The starting design is an 86-residue minibinder against the flagellar protein FliT from Heyndrickxia.

Target sequence: MNPIQECCNITKELIEFLRNNNDADRDNVIQEVEQFLEKRESLLEDIKPPFSAEDQLLGERLILLGKQLNLLLMNVKQEIQKDLNGLNKKKKSMNQYTNPYANIQSDGFFYDKRK

Starting binder sequence: MSKEEKKKEASEKMFEAYKKNQAASDKGIALFSKLYKLKKEESKDPSVKKKIKKVKKKLKKAAKEKKKAEEEYVKAQEELKKLEKQ

The predicted pose of the binder on its target:
């Protein structure tokens, strides 16, 4: 199987998982995402030049799927960050009362602008 | 170098940058998941504070790698677009 096609398949499967599991337990969602991304990382390492015409078409598809996945993963990170803020708020309610974003100062993943 | 060879080189650079960007992004998600698990354990075991600091440092590094690869991707994409218009 072409490794680019395999990577497209696993990326599409993760996209479908995230779209269909909005209500799922957060620990379960995180576990599934970690498994999918581990497999995807391995497949990405297998993709090497030179690229055929078929590889180029599949590569364009993979890039588009990756953009969709990134948006969905940003939502997952935002929900995890809300949980983390709740944990800190409970511990530091007297010290950091007025800033709901104290623990989510930019790491670049949360504020990725479109394009 | 011919125009077609330049297009091929730009296309390959673009995809290599995409791979770097996605690898850094995936690493960041895994580290963020680890941070979440460690933060849940912090109240029971204060020694995890050191691990949390290490993970936060690695997260910042992964974010920088992701951003650098994105800039490389955009640059190669723009180069390819210019070559296709000529």
């Amino acid at each position: 199987m072409n490794p680019i096609q395999e990577c497209c398949n696993i990326t599409k499967e993760l996209i479908e998982f995230l779209r269909n599991n909005n209500d799922a337990d957060r620990d379960n969602v995180i576990q599934e995402v970690e498994q999918f991304l581990e497999k995807r990382e391995s497949l990405l390492e297998d993709i090497k030049p030179p690229f055929s015409a078929e590889d180029q078409l599949l590569g364009e598809r993979l890039i588009l799927l990756g953009k969709q996945l990134n948006l969905l993963l940003m939502n997952v990170k935002q929900e995890i960050q809300k949980d983390l803020n709740g944990l800190n708020k409970k511990k530091k309610s007297m010290n950091q009362y007025t800033n709901p974003y104290a623990n989510i100062q930019s790491d670049g993943f949360f504020y990725d602008k479109r394009k | 170098m011919s125009k077609e060879e330049k297009k091929k080189e730009a296309s390959e650079k673009m995809f290599e940058a995409y791979k770097k960007n996605q690898a850094a992004s995936d690493k960041g998600i895994a580290l963020f998941s680890k941070l979440y698990k460690l933060k849940k354990e912090e109240s029971k075991d204060p020694s995890v504070k050191k691990k949390i600091k290490k993970v936060k440092k690695k997260l910042k590094k992964a974010a920088k790698e992701k951003k650098k690869a994105e800039e490389e991707y955009v640059k190669a994409q723009e180069e390819l677009k210019k070559l296709e218009k000529q």

The binder lays its first helix along the target's helices. Near one end, binder F15 sits among target I47, F51, G59, L62 and I63. In the middle, binder D26 forms a salt bridge with target R40, and binder I29 rests on target L37 and L73. Farther along, binder F32 and Y36 cover target I80 and L84. The second helix makes little contact.

All structures and binding effects described here are computed predictions, not laboratory measurements. Each step mutates the binder and is compared with the current lead, the best design up to that point.

Step 1 is K39I+A63Y. K39 lies against target L84 and hydrogen-bonds to target N88, while A63 touches target F109. The variant shows essentially unchanged predicted binding and is not kept. The binder shifts, I39 retains target L84, and Y63 finds no stable partner. Neither lost contact appears essential.

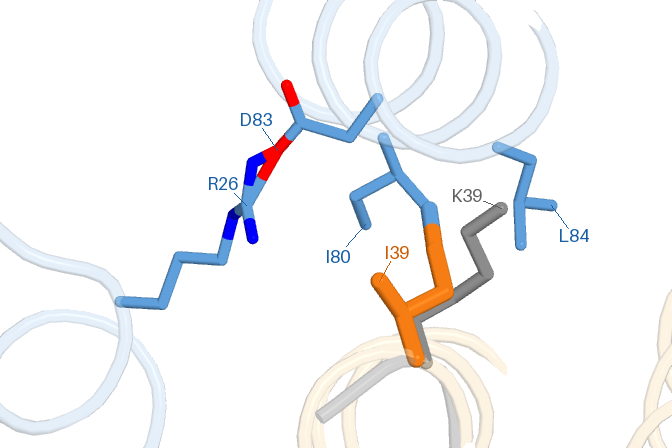
K39I near target I80, D83 and L84, with the old binder overlaid on the new pose, the old side chain gray, the new one orange and target residues blue. Each close-up shows one of several predicted models, with close polar atoms joined by dashes; some don't hold up in repeat predictions, and the text doesn't count them.

Step 2 is E16F+K40G. E16 grazes target P49, and K40 pairs with target D27. The predicted verdict is destabilizing, so the lead stands. F16 rests on target P49 in a shifted pose, but G40 loses the salt bridge. Glycine also tends to weaken helices, which may add to the cost.

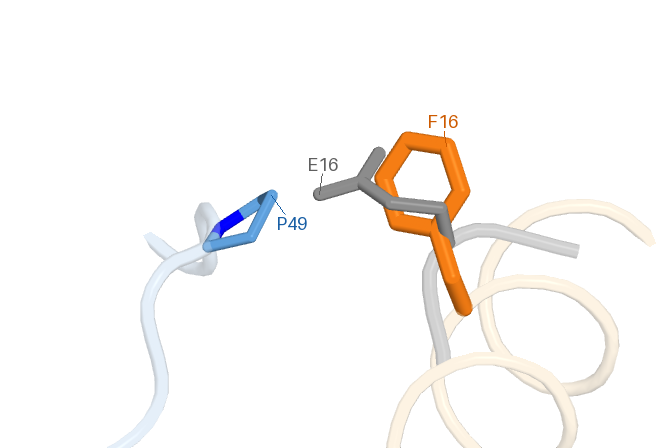
E16F beside target P49.

Step 3 is Y36L. This first-helix tyrosine spreads across target R26, I30, I80, D83 and L84. The mutation is predicted to stabilize the complex and becomes the current lead. L36 keeps only target I80, D83 and L84, and the binder resettles, bringing Q22 to target N70 and A23 to target L44. A compact aliphatic side chain probably suits this largely hydrophobic patch and lets the rest of the helix seat better.

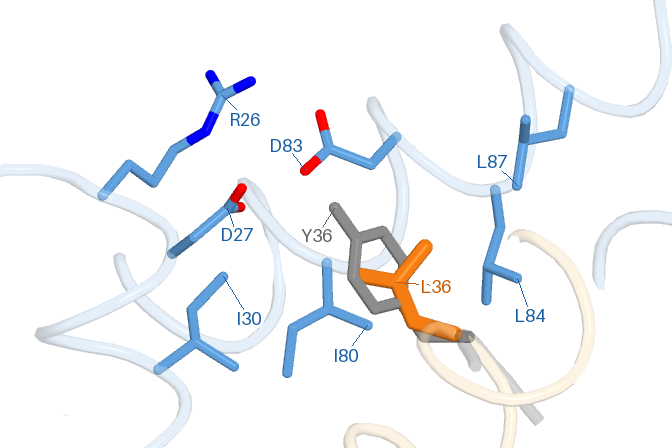
Y36L with target R26, I30, I80, D83 and L84.

Step 4 is A23R, replacing the alanine against target L44. The variant shows reduced predicted binding and is dropped. R23 keeps that contact and pairs with target E41, but binder K27 loses its own bridge to that glutamate and binder D26 loses packing with target R40. In this lead, the arginine seems to displace interactions more than add to them.

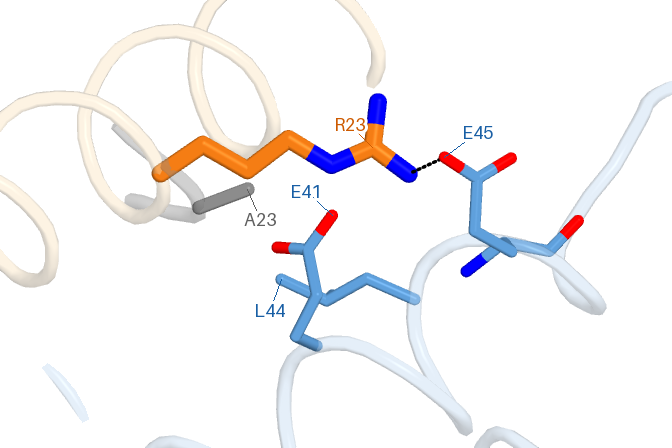
A23R with target E41, L44 and E45.

Step 5 is D26Q+Y73D+V74I. D26 touches target L37 and E41 and bridges to target R40; on the second helix, Y73 and V74 touch target F110 and F109. The computed verdict is destabilizing. Q26 hydrogen-bonds to the backbone of target L37, the other two positions disengage, and the pose moves. Losing the charge pair is a plausible cause, although the lost hydrophobic contacts could also matter.

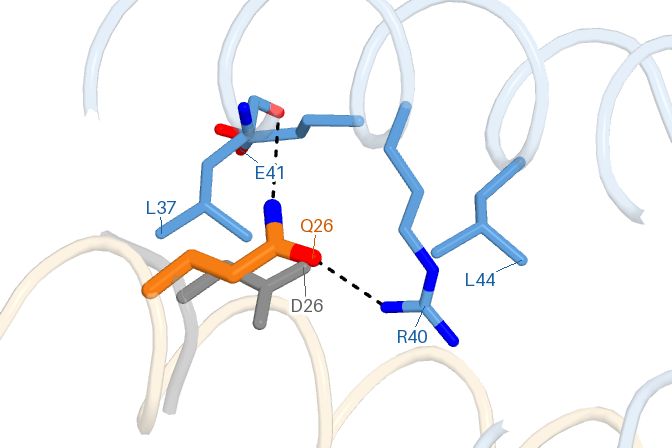
D26Q with target L37, R40, E41 and L44.

Step 6 is E12H+E16R+S33Y. E12 rests on target F51, E16 on target P49, and S33 hydrogen-bonds to target E34. Together they are predicted to destabilize the complex severely. H12 moves to target P49, R16 has no lasting contact, and Y33 leans on target I30. The bulky ring may help displace the helix, but its effect is not isolated.

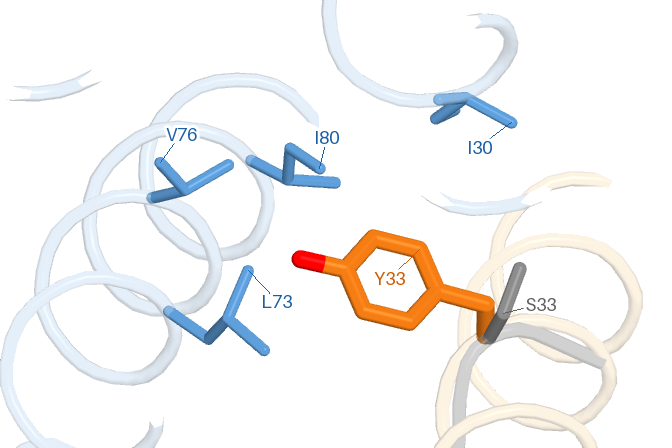
S33Y near target I30, L73, V76 and I80, with the old binder overlaid on the new pose.

Step 7 is Y18K+Q22S+K34Y+K56R. Y18 touches target I63 and F110, Q22 hydrogen-bonds to target N70, K34 pairs with target E38, and K56 skims target Y97 and Y101. The variant shows greatly reduced predicted binding. In a shifted pose, K18 reaches target Q56 and E60, S22 meets target L44, and Y34 and R56 hold nothing. The new contacts apparently cannot replace an aromatic ring, a hydrogen bond and a salt bridge.

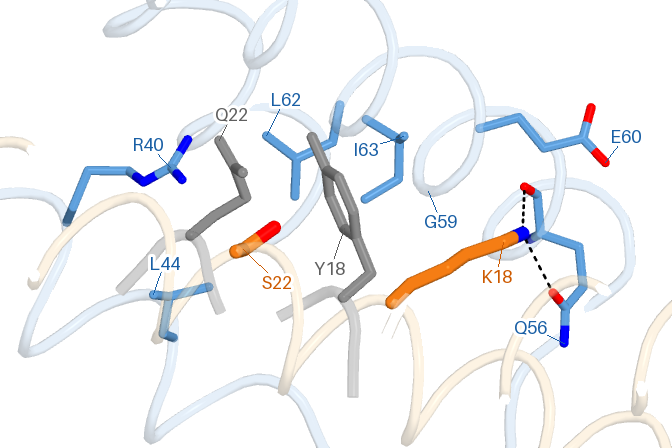
Y18K and Q22S with target R40, L44, Q56, E60 and I63.

Step 8 is K27Y, replacing a lysine that pairs with target E41. The predicted verdict is neutral, and the lead stays. Y27 still lies against the glutamate without the charge pair. This salt bridge therefore looks dispensable, and its loss alone is unlikely to explain step 4.

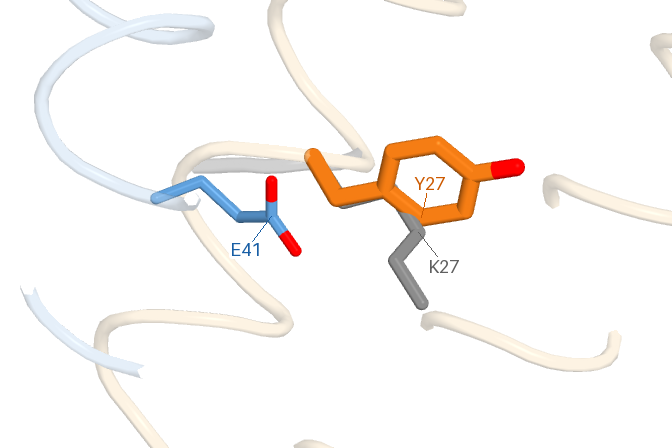
K27Y beside target E41.

Step 9 is E42L+K60H. E42 forms a salt bridge with target K91, and K60 has no regular partner. The pair is predicted to leave the complex about as stable as before and is not retained. The binder adopts a different pose, with L42 on target L84 and L87 and H60 free. Hydrophobic contact may roughly offset the lost bridge.

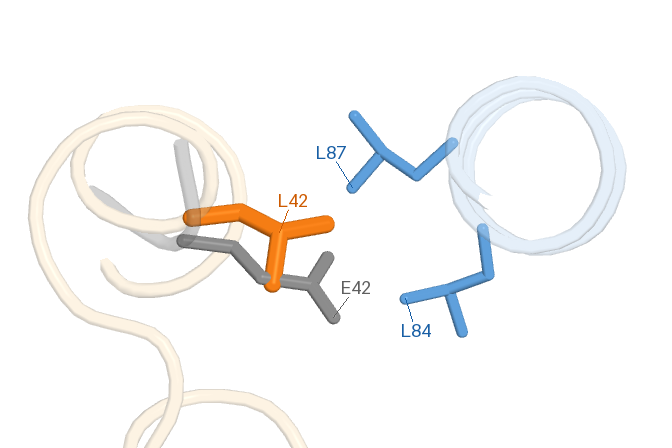
E42L with target L84 and L87, the old binder overlaid on the new pose.

Step 10 is N21Y+Q22Y+D26F+L59I. Q22 bonds to target N70 and D26 to target R40, while N21 and L59 are unengaged. The variant shows sharply reduced predicted binding. Y21 reaches target N70, D107, F109 and F110, Y22 meets target L69, and F26 covers target V33, E34 and L37; I59 remains free. Despite these contacts, three rings probably crowd the middle of the helix, which shifts and loses its bridge to target R40.

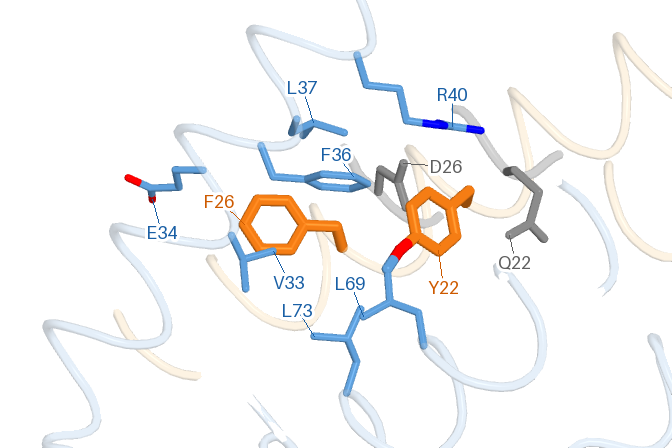
D26F and Q22Y with target V33, E34, L37, R40 and L69.

Step 11 is I29L+K37Q+E70Y+V74E. I29 sits on target L37, L73 and K77, and K37 bonds to target Q31 and E34. E70 brushes target S106 and F109, and V74 touches the latter. The modelled verdict is destabilizing. L29 keeps the same partners, while the other three have none. The missing polar interactions of K37 are one candidate explanation.

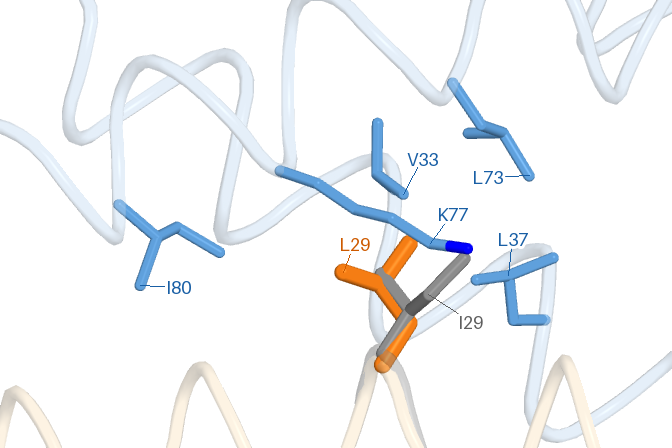
I29L with target V33, L37, L73, K77 and I80.

Step 12 is E12Y+N21F+K27Y. E12 touches target F51, N21 is free, and K27 pairs with target E41. The combination is predicted to destabilize the complex strongly. Y12 covers target P49 and F51, F21 meets target N70, and Y27 disengages as the pose shifts. Because K27Y alone is neutral, suspicion falls on the rings at 12 and 21, or on the combination.

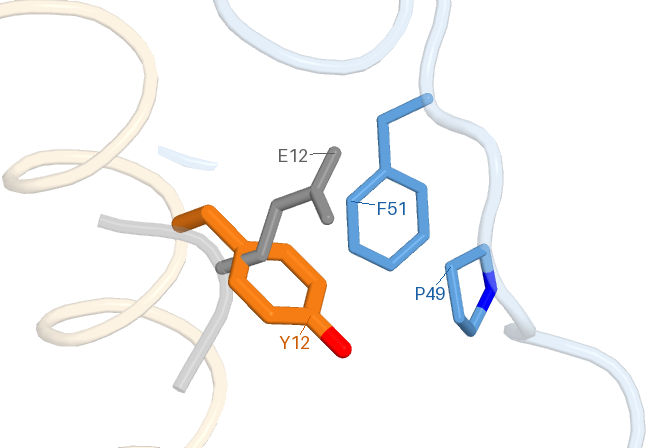
E12Y with target P49 and F51.

Step 13 is N21G+S33K+L59A+E70R. S33 hydrogen-bonds to target E34, E70 skims target S106 and F109, and the other two lack partners. The variant shows reduced predicted binding. K33 pairs with target E34 and R70 with target D112, while G21 and A59 stay unengaged. The new bridges may be outweighed by a mid-helix glycine and the loss of binder Q22's bond to target N70.

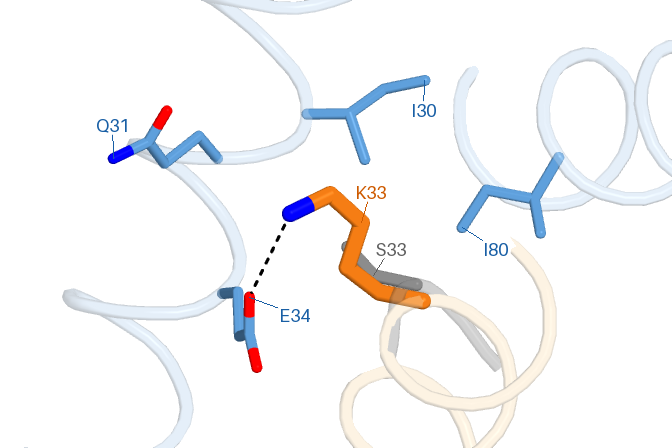
S33K with target I30, Q31, E34 and I80.

Step 14 is K27F+L36F+K39S+E70Q. K27 pairs with target E41, L36 sits on target I80, D83 and L84, K39 touches target L84, and E70 lies at the fringe near target F109. The predicted verdict is strongly destabilizing. F36 trades target L84 for I30, S39 hardly reaches the target, and F27 and Q70 detach. An aromatic at 36 again accompanies a shifted pose and a poorer result than leucine, although four mutations share responsibility.

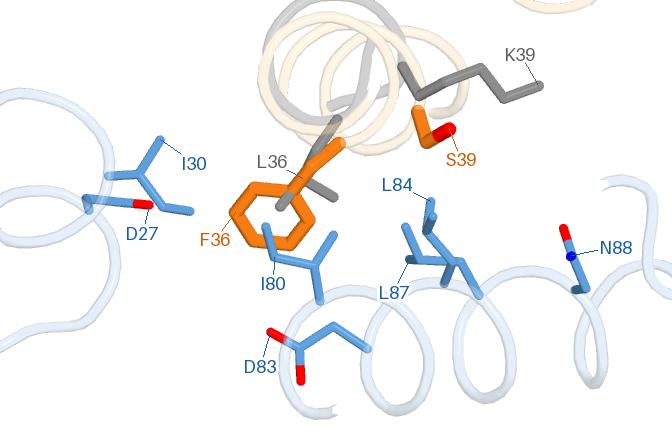
L36F and K39S with target I30, I80, D83, L84 and L87.

Step 15 is L59M+A63L, at two second-helix positions without sustained target contact. The pair is predicted to leave stability essentially unchanged, so the lead remains. The pose differs, but neither new side chain engages the target, which probably explains the indifference.

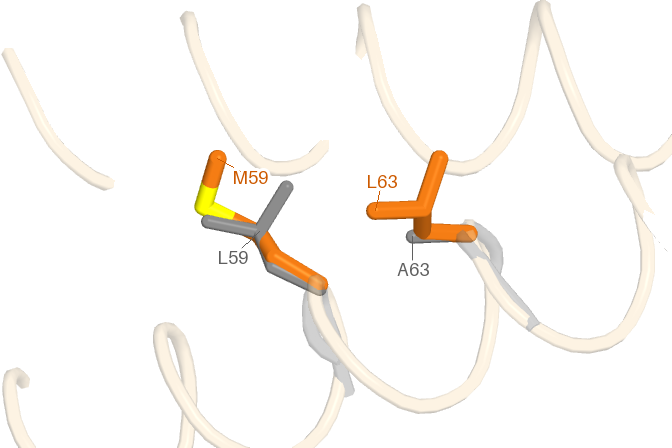
A63L and L59M, with the old binder overlaid on the new pose and no target residue close enough to draw.

Step 16 is F15L+F32L. F15 contacts target I47, F51, G59 and I63, and F32 contacts target I80, Q81 and L84. The variant shows improved predicted binding and becomes the current lead. L15 keeps target F51 and G59, while L32 meets target K77, I80 and I104. Binder Y18 gains target L62, although Q22 loses its bond to target N70. Smaller hydrophobic side chains may fit these sites more comfortably, but neither mutation can be credited alone.

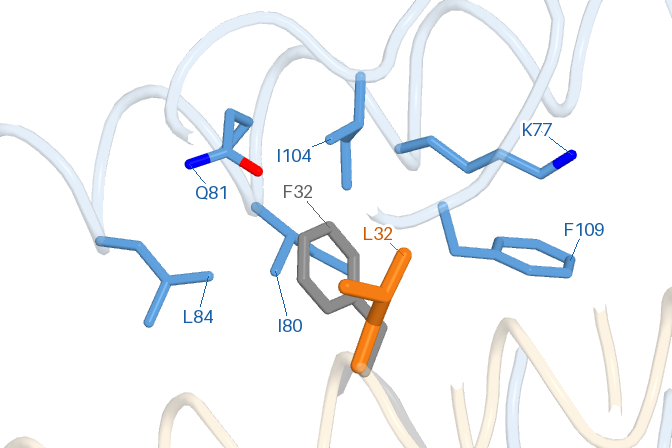
F32L with target K77, I80, Q81, L84 and I104.

Step 17 is E12D+A23R+K40R. E12 rests on target F51, A23 now only grazes target L44, and K40 pairs with target D27. The computed verdict is stabilizing, and all three are carried forward. D12 adds a hydrogen bond to target Q56, R23 pairs with target E41 and touches target L44 and E45, and R40 bridges both target D27 and D83. Arginine's broad charged head suits such acidic neighbors. A23R is unfavorable in step 4, so either the altered lead accommodates it or its companions outweigh its cost.

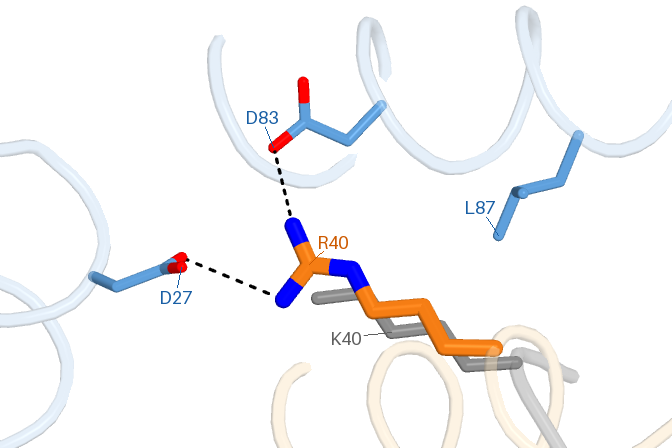
K40R with target D27, D83 and L87.

Step 18 is Y18F+A30M+V74E+Q77Y. Y18 lies on target L62 and I63, and the other three have no persistent contact. The set is predicted to stabilize the complex and is kept. F18 settles on target I63 and G66, M30 reaches target L37, and binder Q22 regains target N70. E74 and Y77 remain unengaged. Better hydrophobic packing on the first helix is the likeliest reason, though the contributions are not separated.

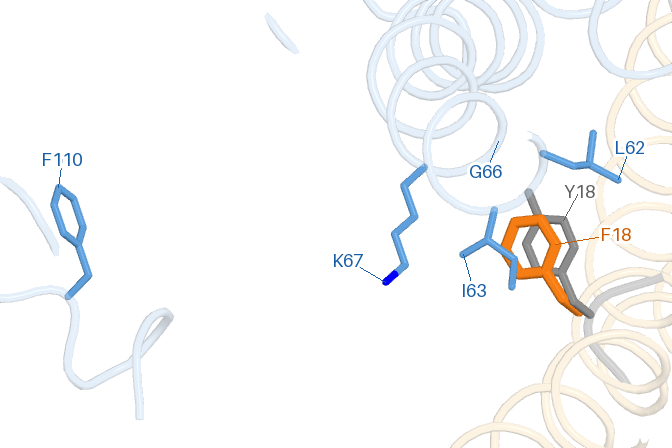
Y18F with target L62, I63, G66, K67 and F110.

This last variant is the best overall, with a confidently modelled interface and far better predicted binding than the start. It carries E12D+F15L+Y18F+A23R+A30M+F32L+Y36L+K40R+V74E+Q77Y.

Final binder sequence: MSKEEKKKEASDKMLEAFKKNQRASDKGIMLLSKLLKLKREESKDPSVKKKIKKVKKKLKKAAKEKKKAEEEYEKAYEELKKLEKQ

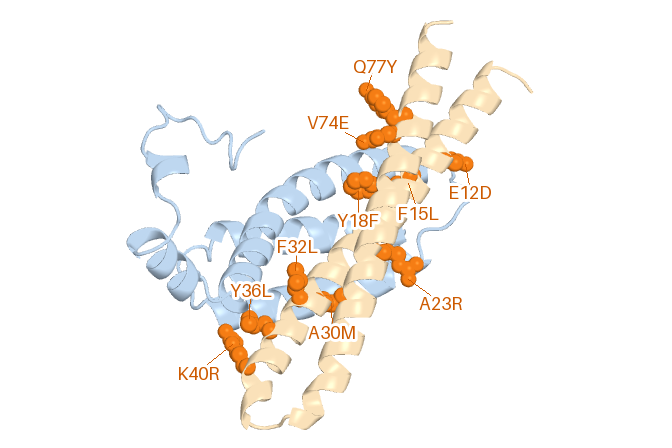
The final complex, with the target pale blue, the binder pale orange and side chains that differ from the start as orange spheres.

For this target, the predictions favor one long helix carrying moderately sized hydrophobic side chains. Binder L15 and F18 cover target F51, G59, I63 and G66; binder I29 and M30 meet target L37; and binder L32 and L36 share target I80, with L36 also reaching target L84. Leucine at 36 has the clearest support, as the only improvement made by a single mutation.

Around these, the predictions favor polar side chains matched to their partners: binder D12 to target Q56, binder Q22 to target R40 and N70, binder D26 to target R40, and binder S33 and K37 to target E34. Binder R40 suits target D27 and D83, while the value of binder R23 beside target E41 may depend on its background.

The predictions disfavor aromatics at binder position 36 and, on the weaker evidence of combined mutations, at 12, 21, 22, 26 and 33, along with glycine in the binding helix. Binder positions 27, 59, 60 and 63 appear to offer little. Throughout, fit along the whole helix seems to matter more than extra contacts from any one side chain.